# Refining a nanobody against bacterial acylphosphatase

The target was a bacterial acylphosphatase, a small enzyme that hydrolyses acyl phosphates. The nanobody's site spanned a helix and the neighbouring strands of its sheet.

Target sequence: MQHVHLLVKGRVQGVGFRFSAQQKAKEFNITGWVRNRNDGSVEIEAEGQDEDMTSFIEAIKQGPSPYAKITDVDIDEASTLEGYKAFDIK

Starting nanobody: QLQLVESGGGLVQAGGSMRLSCAASGSIRFYVIGWHRQAPGKQRELVAAINVRRTEYDDSVKGRFTISRDNTKNTVYLQMNSLKVEDTAVYYCARALSWNYPPDYWGQGTQVTVSS

Modelled complex:
């Protein structure tokens, strides 16, 4: 069980990214949340099993929305679980 | 920002072995970490790379080199066996977001010299 923070950079706001990320999270049994940041990036908190998390992160890197253009993803692991129960759009 | 620091290089006789280490200042688990090398007068070339799911090797080193990682130490290793004079190069550690992305962080390099 992993807790991961992602900061997604590029053309990622206003392109259906948050909804598409939520759909991928549901597909891979990931809980957490996604939000737009004021600097144009998208921030994701994610919790899930190791292989599910790997699949989720790869989906994010490939651009879950067809209109998104990912230039970088900052990925950090947390040592403790928050215990998210759903994957919310904030 | 992320720093990558290579170590373990030096002088070795042909047929010998050497292990390189690449220590990262942050998590490398969800990235591709690669070893590249540049011989004098040559272009930098990918030697080996690793992510959570697989490893890849240049054909010239398959069977002789092994890439591995220790996520608890944020360190990637290159075990080099059966070294040849043509393996002489500066070896660089690099990070990429995924297999189809160019590297975004590079180490300073470590010299490997194989003498006959």
């Amino acid at each position: 069980m992993q807790h991961v923070h992602l900061l997604v950079k590029g053309r990622v706001q206003g392109v259906g990214f948050r909804f598409s990320a939520q759909q991928k999270a549901k597909e891979f049994n990931i809980t957490g949340w996604v939000r737009n940041r004021n600097d144009g990036s998208v921030e994701i908190e994610a919790e899930g099993q190791d292989e599910d998390m790997t699949s989720f992160i790869e989906a994010i890197k490939q651009g879950p929305s067809p209109y998104a253009k990912i230039t970088d993803v900052d990925i950090d692991e947390a040592s403790t679980l928050e215990g998210y129960k759903a994957f919310d759009i904030k | 920002q992320l720093q990558l620091v290579e170590s373990g290089g030096g002088l070795v006789q042909a047929g010998g072995s050497m292990r390189l280490s690449c220590a990262a200042s942050g998590s490398i688990r969800f990235y591709v970490i690669g070893w590249h090398r540049q011989a004098p007068g040559k272009q930098r070339e990918l030697v080996a790379a690793i992510n959570v799911r697989r490893t890849e090797y240049d054909d010239s080193v398959k069977g002789r080199f092994t890439i591995s990682r220790d996520n608890t130490k944020n360190t990637v290793y290159l075990q080099m066996n059966s070294l040849k004079v043509e393996d002489t190069a500066v070896y660089y550690c690099a990070r990429a977001l995924s297999w189809n992305y160019p590297p975004d962080y590079w180490g300073q390099g470590t010299q490997v010299t194989v003498s006959s």

All structures and binding outcomes here were predicted by a model, with nothing measured experimentally. Residues are numbered sequentially along each chain, without an antibody numbering scheme.

On the target, the helix contributed residues from E51 to K61, a loop contributed I70, and the strands contributed Q2, V4 and T71 to E77. Each round modified the current lead, meaning the best design so far, and was compared with it.

## Round 1: L97I, S98G and Y101R

The CDR3 substitutions L97I, S98G and Y101R sharply decreased predicted affinity. Binder L97 had rested against target K61, D72 and V73, with a backbone hydrogen bond to K61, while S98 and Y101 only grazed the surface. The model could not place the variant reliably, so no single substitution could be blamed. The starting design remained the current lead.

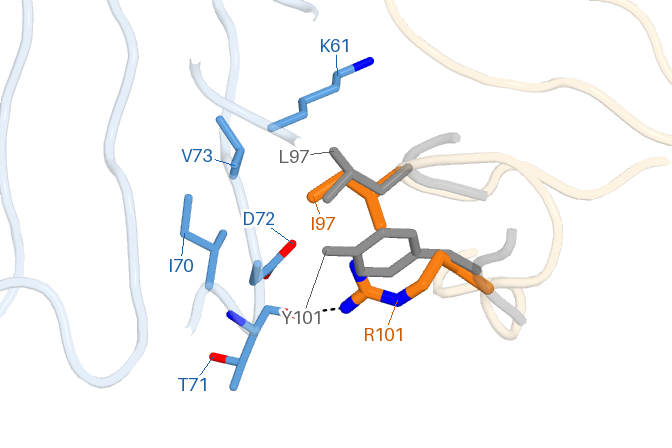
L97I and Y101R near target K61 and I70 to V73, with old side chains in gray, new ones in orange and target residues in blue. Here and below, any dashes link polar atoms that lie close in one sampled model; the discussion ignores those that don't recur across predictions.

## Round 2: R53S

R53S, in CDR2, was expected to reduce affinity and was dropped. The binder's arginine had lain against target T54 and hydrogen-bonded to S55, whereas serine made no lasting contact. It was probably too short to reach the helix.

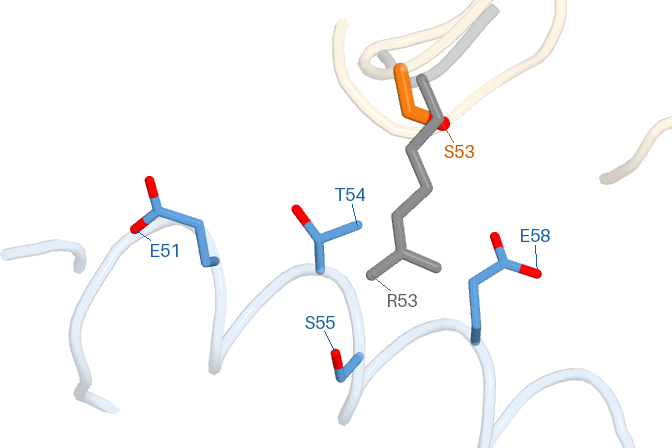
R53S beside target E51, T54, S55 and E58.

## Round 3: F30N, L97M and N100T

With F30N, L97M and N100T, the nanobody was far less likely to bind, by the model, and the set was discarded. Binder F30, in CDR1, had nestled among target V4, I57, I75 and E77, while N100 had no consistent partner. No dependable binding geometry remained. A small polar asparagine plausibly suited that largely hydrophobic patch poorly, although replacing L97 may also have mattered.

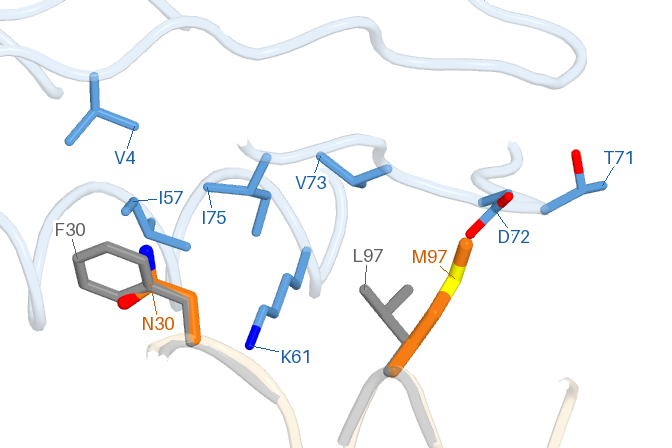
F30N and L97M, overlaid on the earlier design's pose, near target V4, I57, K61, V73 and I75.

## Round 4: S27N and R95Y

Predicted binding was greatly reduced by S27N with R95Y, so neither was kept. Binder S27 had hydrogen-bonded to target E77, and binder R95 had sat just within reach of target D72. The variant's placement was uncertain. Disturbing the serine's bond or removing a positive charge near the acidic strand could each have contributed.

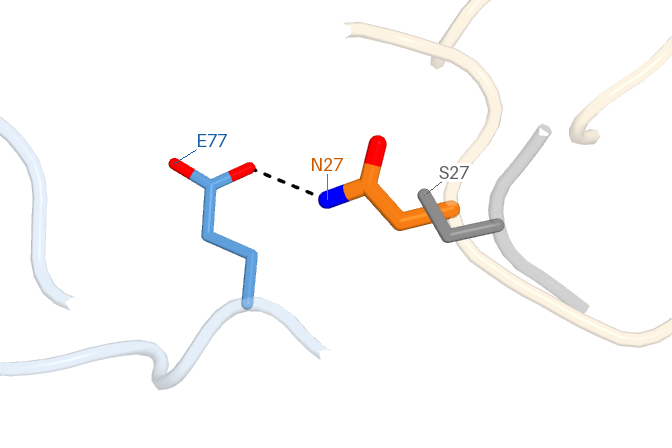
S27N next to target E77.

## Round 5: V52E

The single CDR2 substitution V52E caused a large decrease in predicted affinity and was rejected. Valine had only brushed target T54, yet with glutamate the model found no convincing complex. Losing so light a contact hardly explained this. Repulsion from the target helix, which carries E51 and E58, was one possibility.

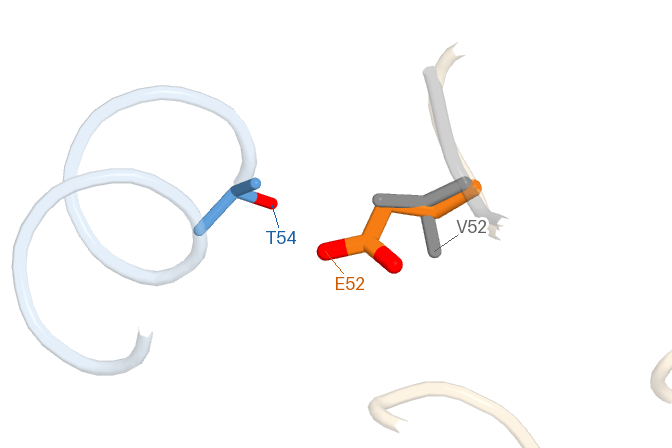
V52E near target T54, superimposed on the earlier design's pose.

## Round 6: Y31N and N100H

Combining Y31N and N100H was expected to reduce affinity severely, and the current lead stood. Binder Y31 had hydrogen-bonded to the backbone of target V73 and I75 while leaning on I75. The variant could not be positioned with confidence. Asparagine can form hydrogen bonds but lacks tyrosine's reach and ring, making Y31N the likelier cause, though it was not tested alone.

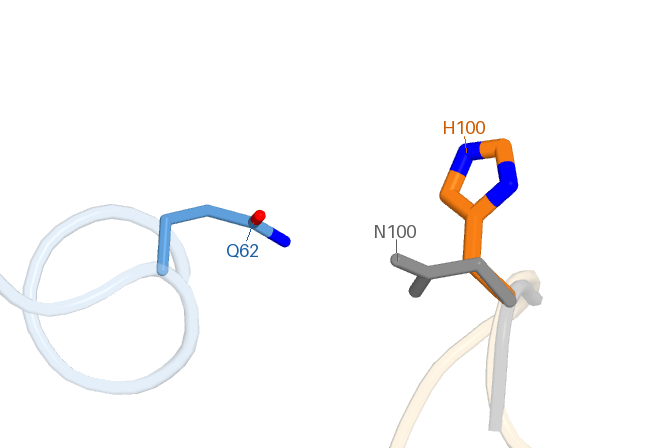
N100H near target Q62, overlaid on the earlier design's pose.

## Round 7: R29K, R95H and L97A

Predicted affinity fell steeply with R29K, R95H and L97A, which were also set aside. Binder R29 had formed a salt bridge with target E77. Lysine kept the charge but changed its geometry, histidine largely removed the charge near target D72, and alanine gave up most of L97's packing surface. Without a reliable modelled complex, these effects could not be separated.

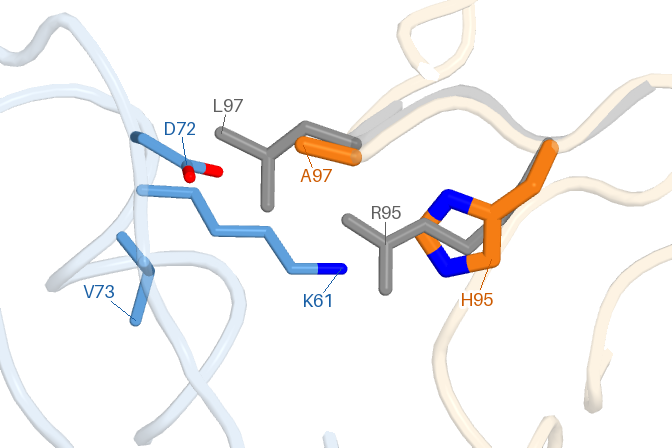
L97A and R95H, placed on the earlier design's pose, with target K61, D72 and V73.

## Round 8: F30Y

F30Y greatly improved predicted binding, and this variant became the current lead. Tyrosine preserved phenylalanine's contacts with target V4, I57, I75 and E77 and the backbone hydrogen bond to K61. It added a hydrogen bond to target Q2 and packing against M53. Elsewhere, binder S27 settled against target E77, and binder V52 against target T54.

The likely lesson was that a ring already suited to a hydrophobic patch can gain from a hydroxyl when a polar partner lies at the rim.

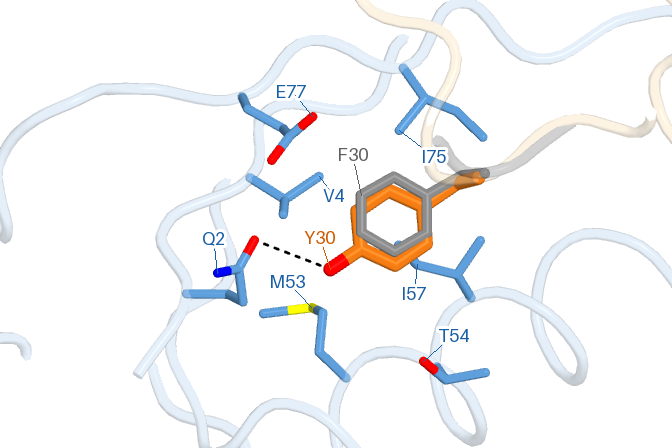
F30Y among target Q2, V4, M53, T54, I57, I75 and E77.

## Round 9: S98G

S98G made the nanobody less likely to bind, by the model, and was not retained. Neither serine nor glycine held a steady contact, and binder Y101 even gained a hydrogen bond to the backbone of target K61. The contacts therefore did not explain the decrease. Glycine may have made CDR3 too flexible.

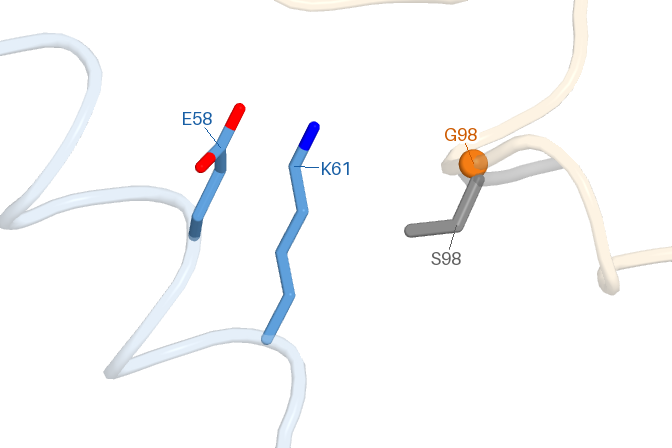
S98G near target E58 and K61.

## Round 10: N51D and Y101R

Predicted affinity increased with N51D and Y101R, and both joined the current lead. Binder Y101 had only skimmed target K61, I70 and T71, whereas arginine hydrogen-bonded to the backbone of I70 and T71. Its long side chain, rich in hydrogen-bond donors, suits exposed backbone carbonyls.

Binder position 51 had no stable contact before or after. That suggested arginine as the source of the gain, but the pair was never separated.

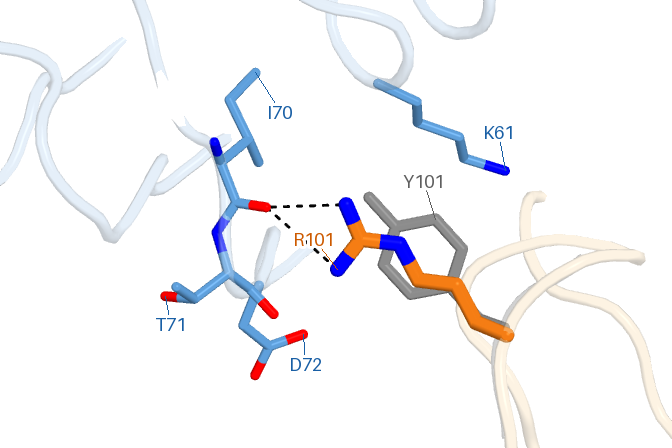
Y101R with target K61, I70, T71 and D72.

## Round 11: S27R and Y31T

S27R and Y31T together strongly reduced predicted binding and were dropped. Binder position 27 exchanged its contacts with target E77 for a salt bridge to D76. Binder T31 only grazed target K61, without tyrosine's bonds to the V73 and I75 backbone. Binder R101 also lost its bond to target T71, although binder R95 gained a salt bridge to target D72. The new charge pairs apparently could not make up for the lost hold on the strand's backbone.

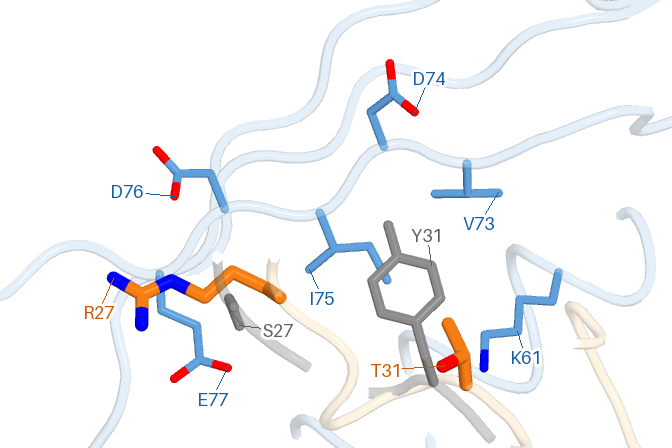
S27R and Y31T alongside target K61 and V73 to E77.

## Round 12: I33M, V52P and A96R

The combination of I33M, V52P and A96R was expected to enhance affinity, and all three were carried forward. Proline lay against target T54 as valine had, and binder positions 33 and 96 still made no regular contact.

The differences appeared at neighbouring residues. Binder R53 gained a hydrogen bond to the backbone of target E51, and binder R95 a salt bridge to target D72. Binder D51 also came close to target E58, a potentially repulsive pairing. The substitutions may have helped by shaping the loops, but none could be credited individually.

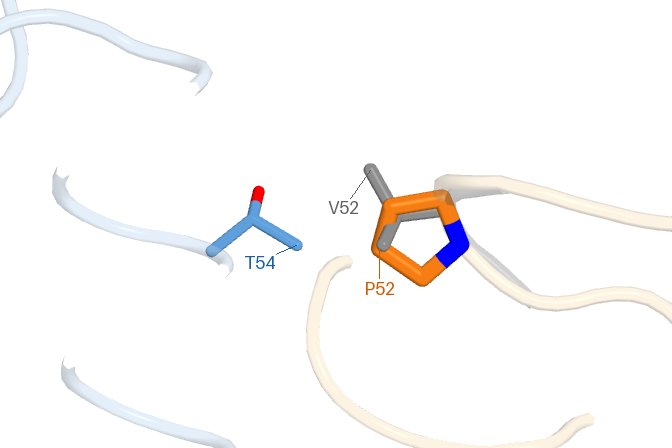
V52P beside target T54.

## Round 13: S27D, Y30G and D104S

S27D, Y30G and D104S made binding far less likely, by the model, and were discarded. No trustworthy arrangement of the complex emerged. Glycine removed the ring that had covered the hydrophobic patch, and aspartate put a negative charge where serine had bonded to target E77. Any relief from removing binder D104's charge near target D72 was apparently outweighed.

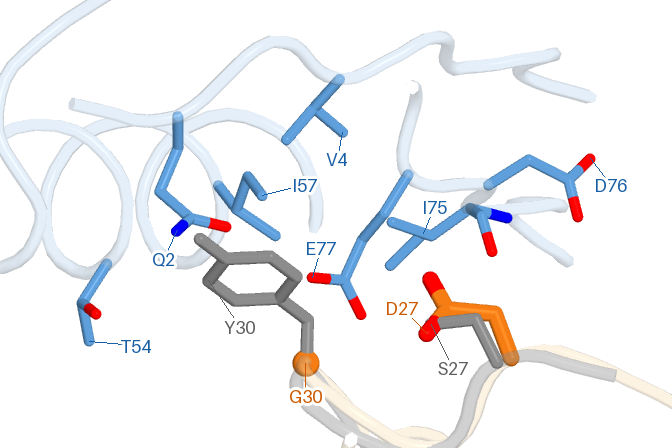
Y30G and S27D, superimposed on the earlier design's pose, near target Q2, V4, I57, I75 and E77.

## Round 14: R29N

On its own, R29N produced a large drop in predicted affinity, so arginine stayed. Asparagine still touched target E77, but a neutral hydrogen bond replaced the salt bridge. Binder S27 also lost its bond to E77, and binder R53 lost a salt bridge with target E51. The charge pair at position 29 probably helped to align the wider interface.

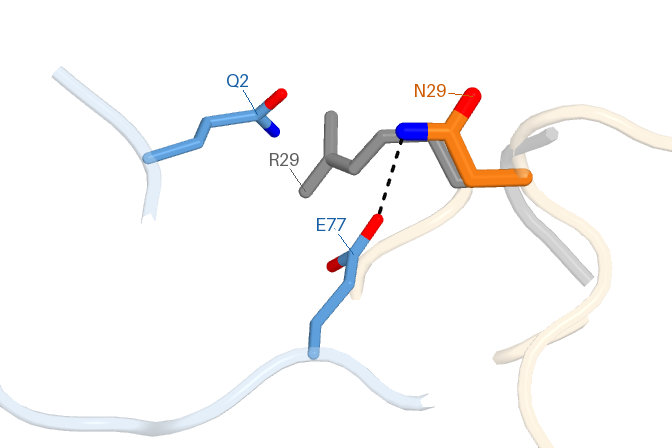
R29N with target Q2 and E77.

## Round 15: M33I, P52D and R96W

Predicted binding was much reduced by M33I, P52D and R96W, leaving the current lead unchanged. Aspartate made only glancing contact with target T54, where proline had packed, and binder R95 lost its salt bridge to target D72. Binder positions 33 and 96 remained without steady partners. As in round 5, an acid at position 52 accompanied a large loss, although here the other substitutions could have shared the blame.

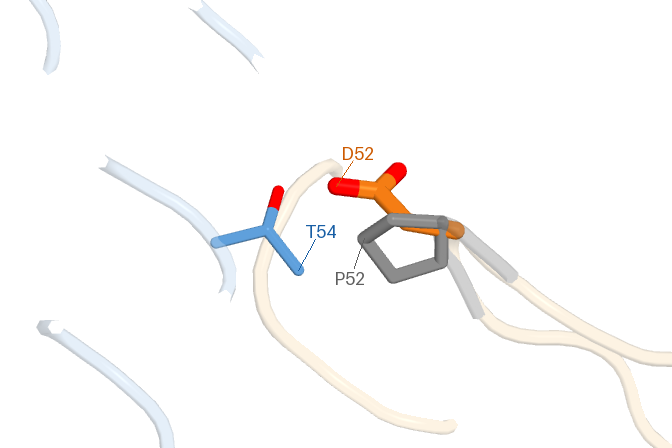
P52D next to target T54.

## Round 16: I28V, Y30F and R96W

With I28V, Y30F and R96W, predicted affinity decreased, and the set was not adopted. Phenylalanine kept most of tyrosine's packing but lost the hydrogen bond to target Q2 and the contact with T54. This agreed with round 8, though indirect effects from binder positions 28 and 96, neither in steady contact, could not be excluded.

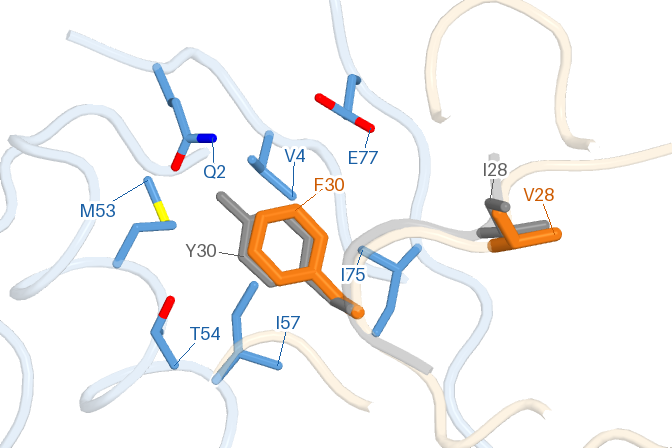
Y30F and I28V with target Q2, V4, M53, T54, I57, I75 and E77.

## The resulting design

The best design came from round 12 and carried F30Y, I33M, N51D, V52P, A96R and Y101R. Its predicted binding was greatly improved over the start, and its interface was modelled with confidence.

Final nanobody: QLQLVESGGGLVQAGGSMRLSCAASGSIRYYVMGWHRQAPGKQRELVAAIDPRRTEYDDSVKGRFTISRDNTKNTVYLQMNSLKVEDTAVYYCARRLSWNRPPDYWGQGTQVTVSS

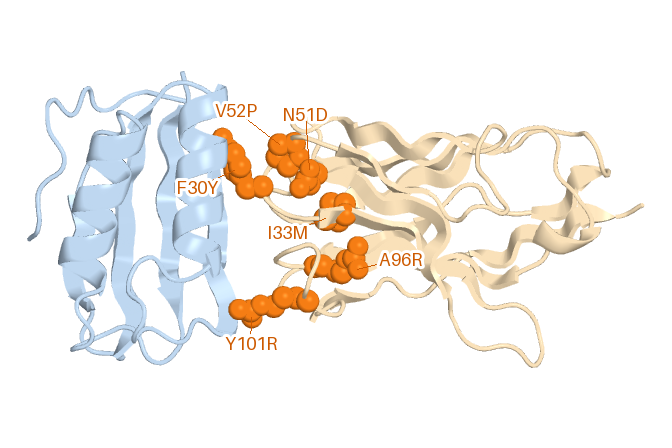
The whole final complex, with the target in pale blue, the binder in pale orange and side chains that differ from the start as orange spheres.

## What this target wants from a binder

The predictions favored an interface centred on CDR1. Tyrosine at binder position 30 covered the hydrophobic patch between helix and sheet while bonding to target Q2, and arginine at 29 paired with target E77. Binder Y31, bonded to the strand backbone, and the small polar S27 also appeared worth keeping, though both were changed only in combinations.

Against the helix, the model favored a long arginine at binder position 53 and a compact nonpolar residue, valine or proline, at 52. In CDR3, the preferred design had leucine at 97 for packing, arginine at 95 for target D72, and arginine at 101 for the backbone of target I70 and T71.

The predictions argued against acids at binder position 52, glycine at 98, short neutral replacements for R29 or R53, and loss of the rings at 30 and 31. They also suggested that new salt bridges to this acidic site are a poor trade for established packing and backbone hydrogen bonds.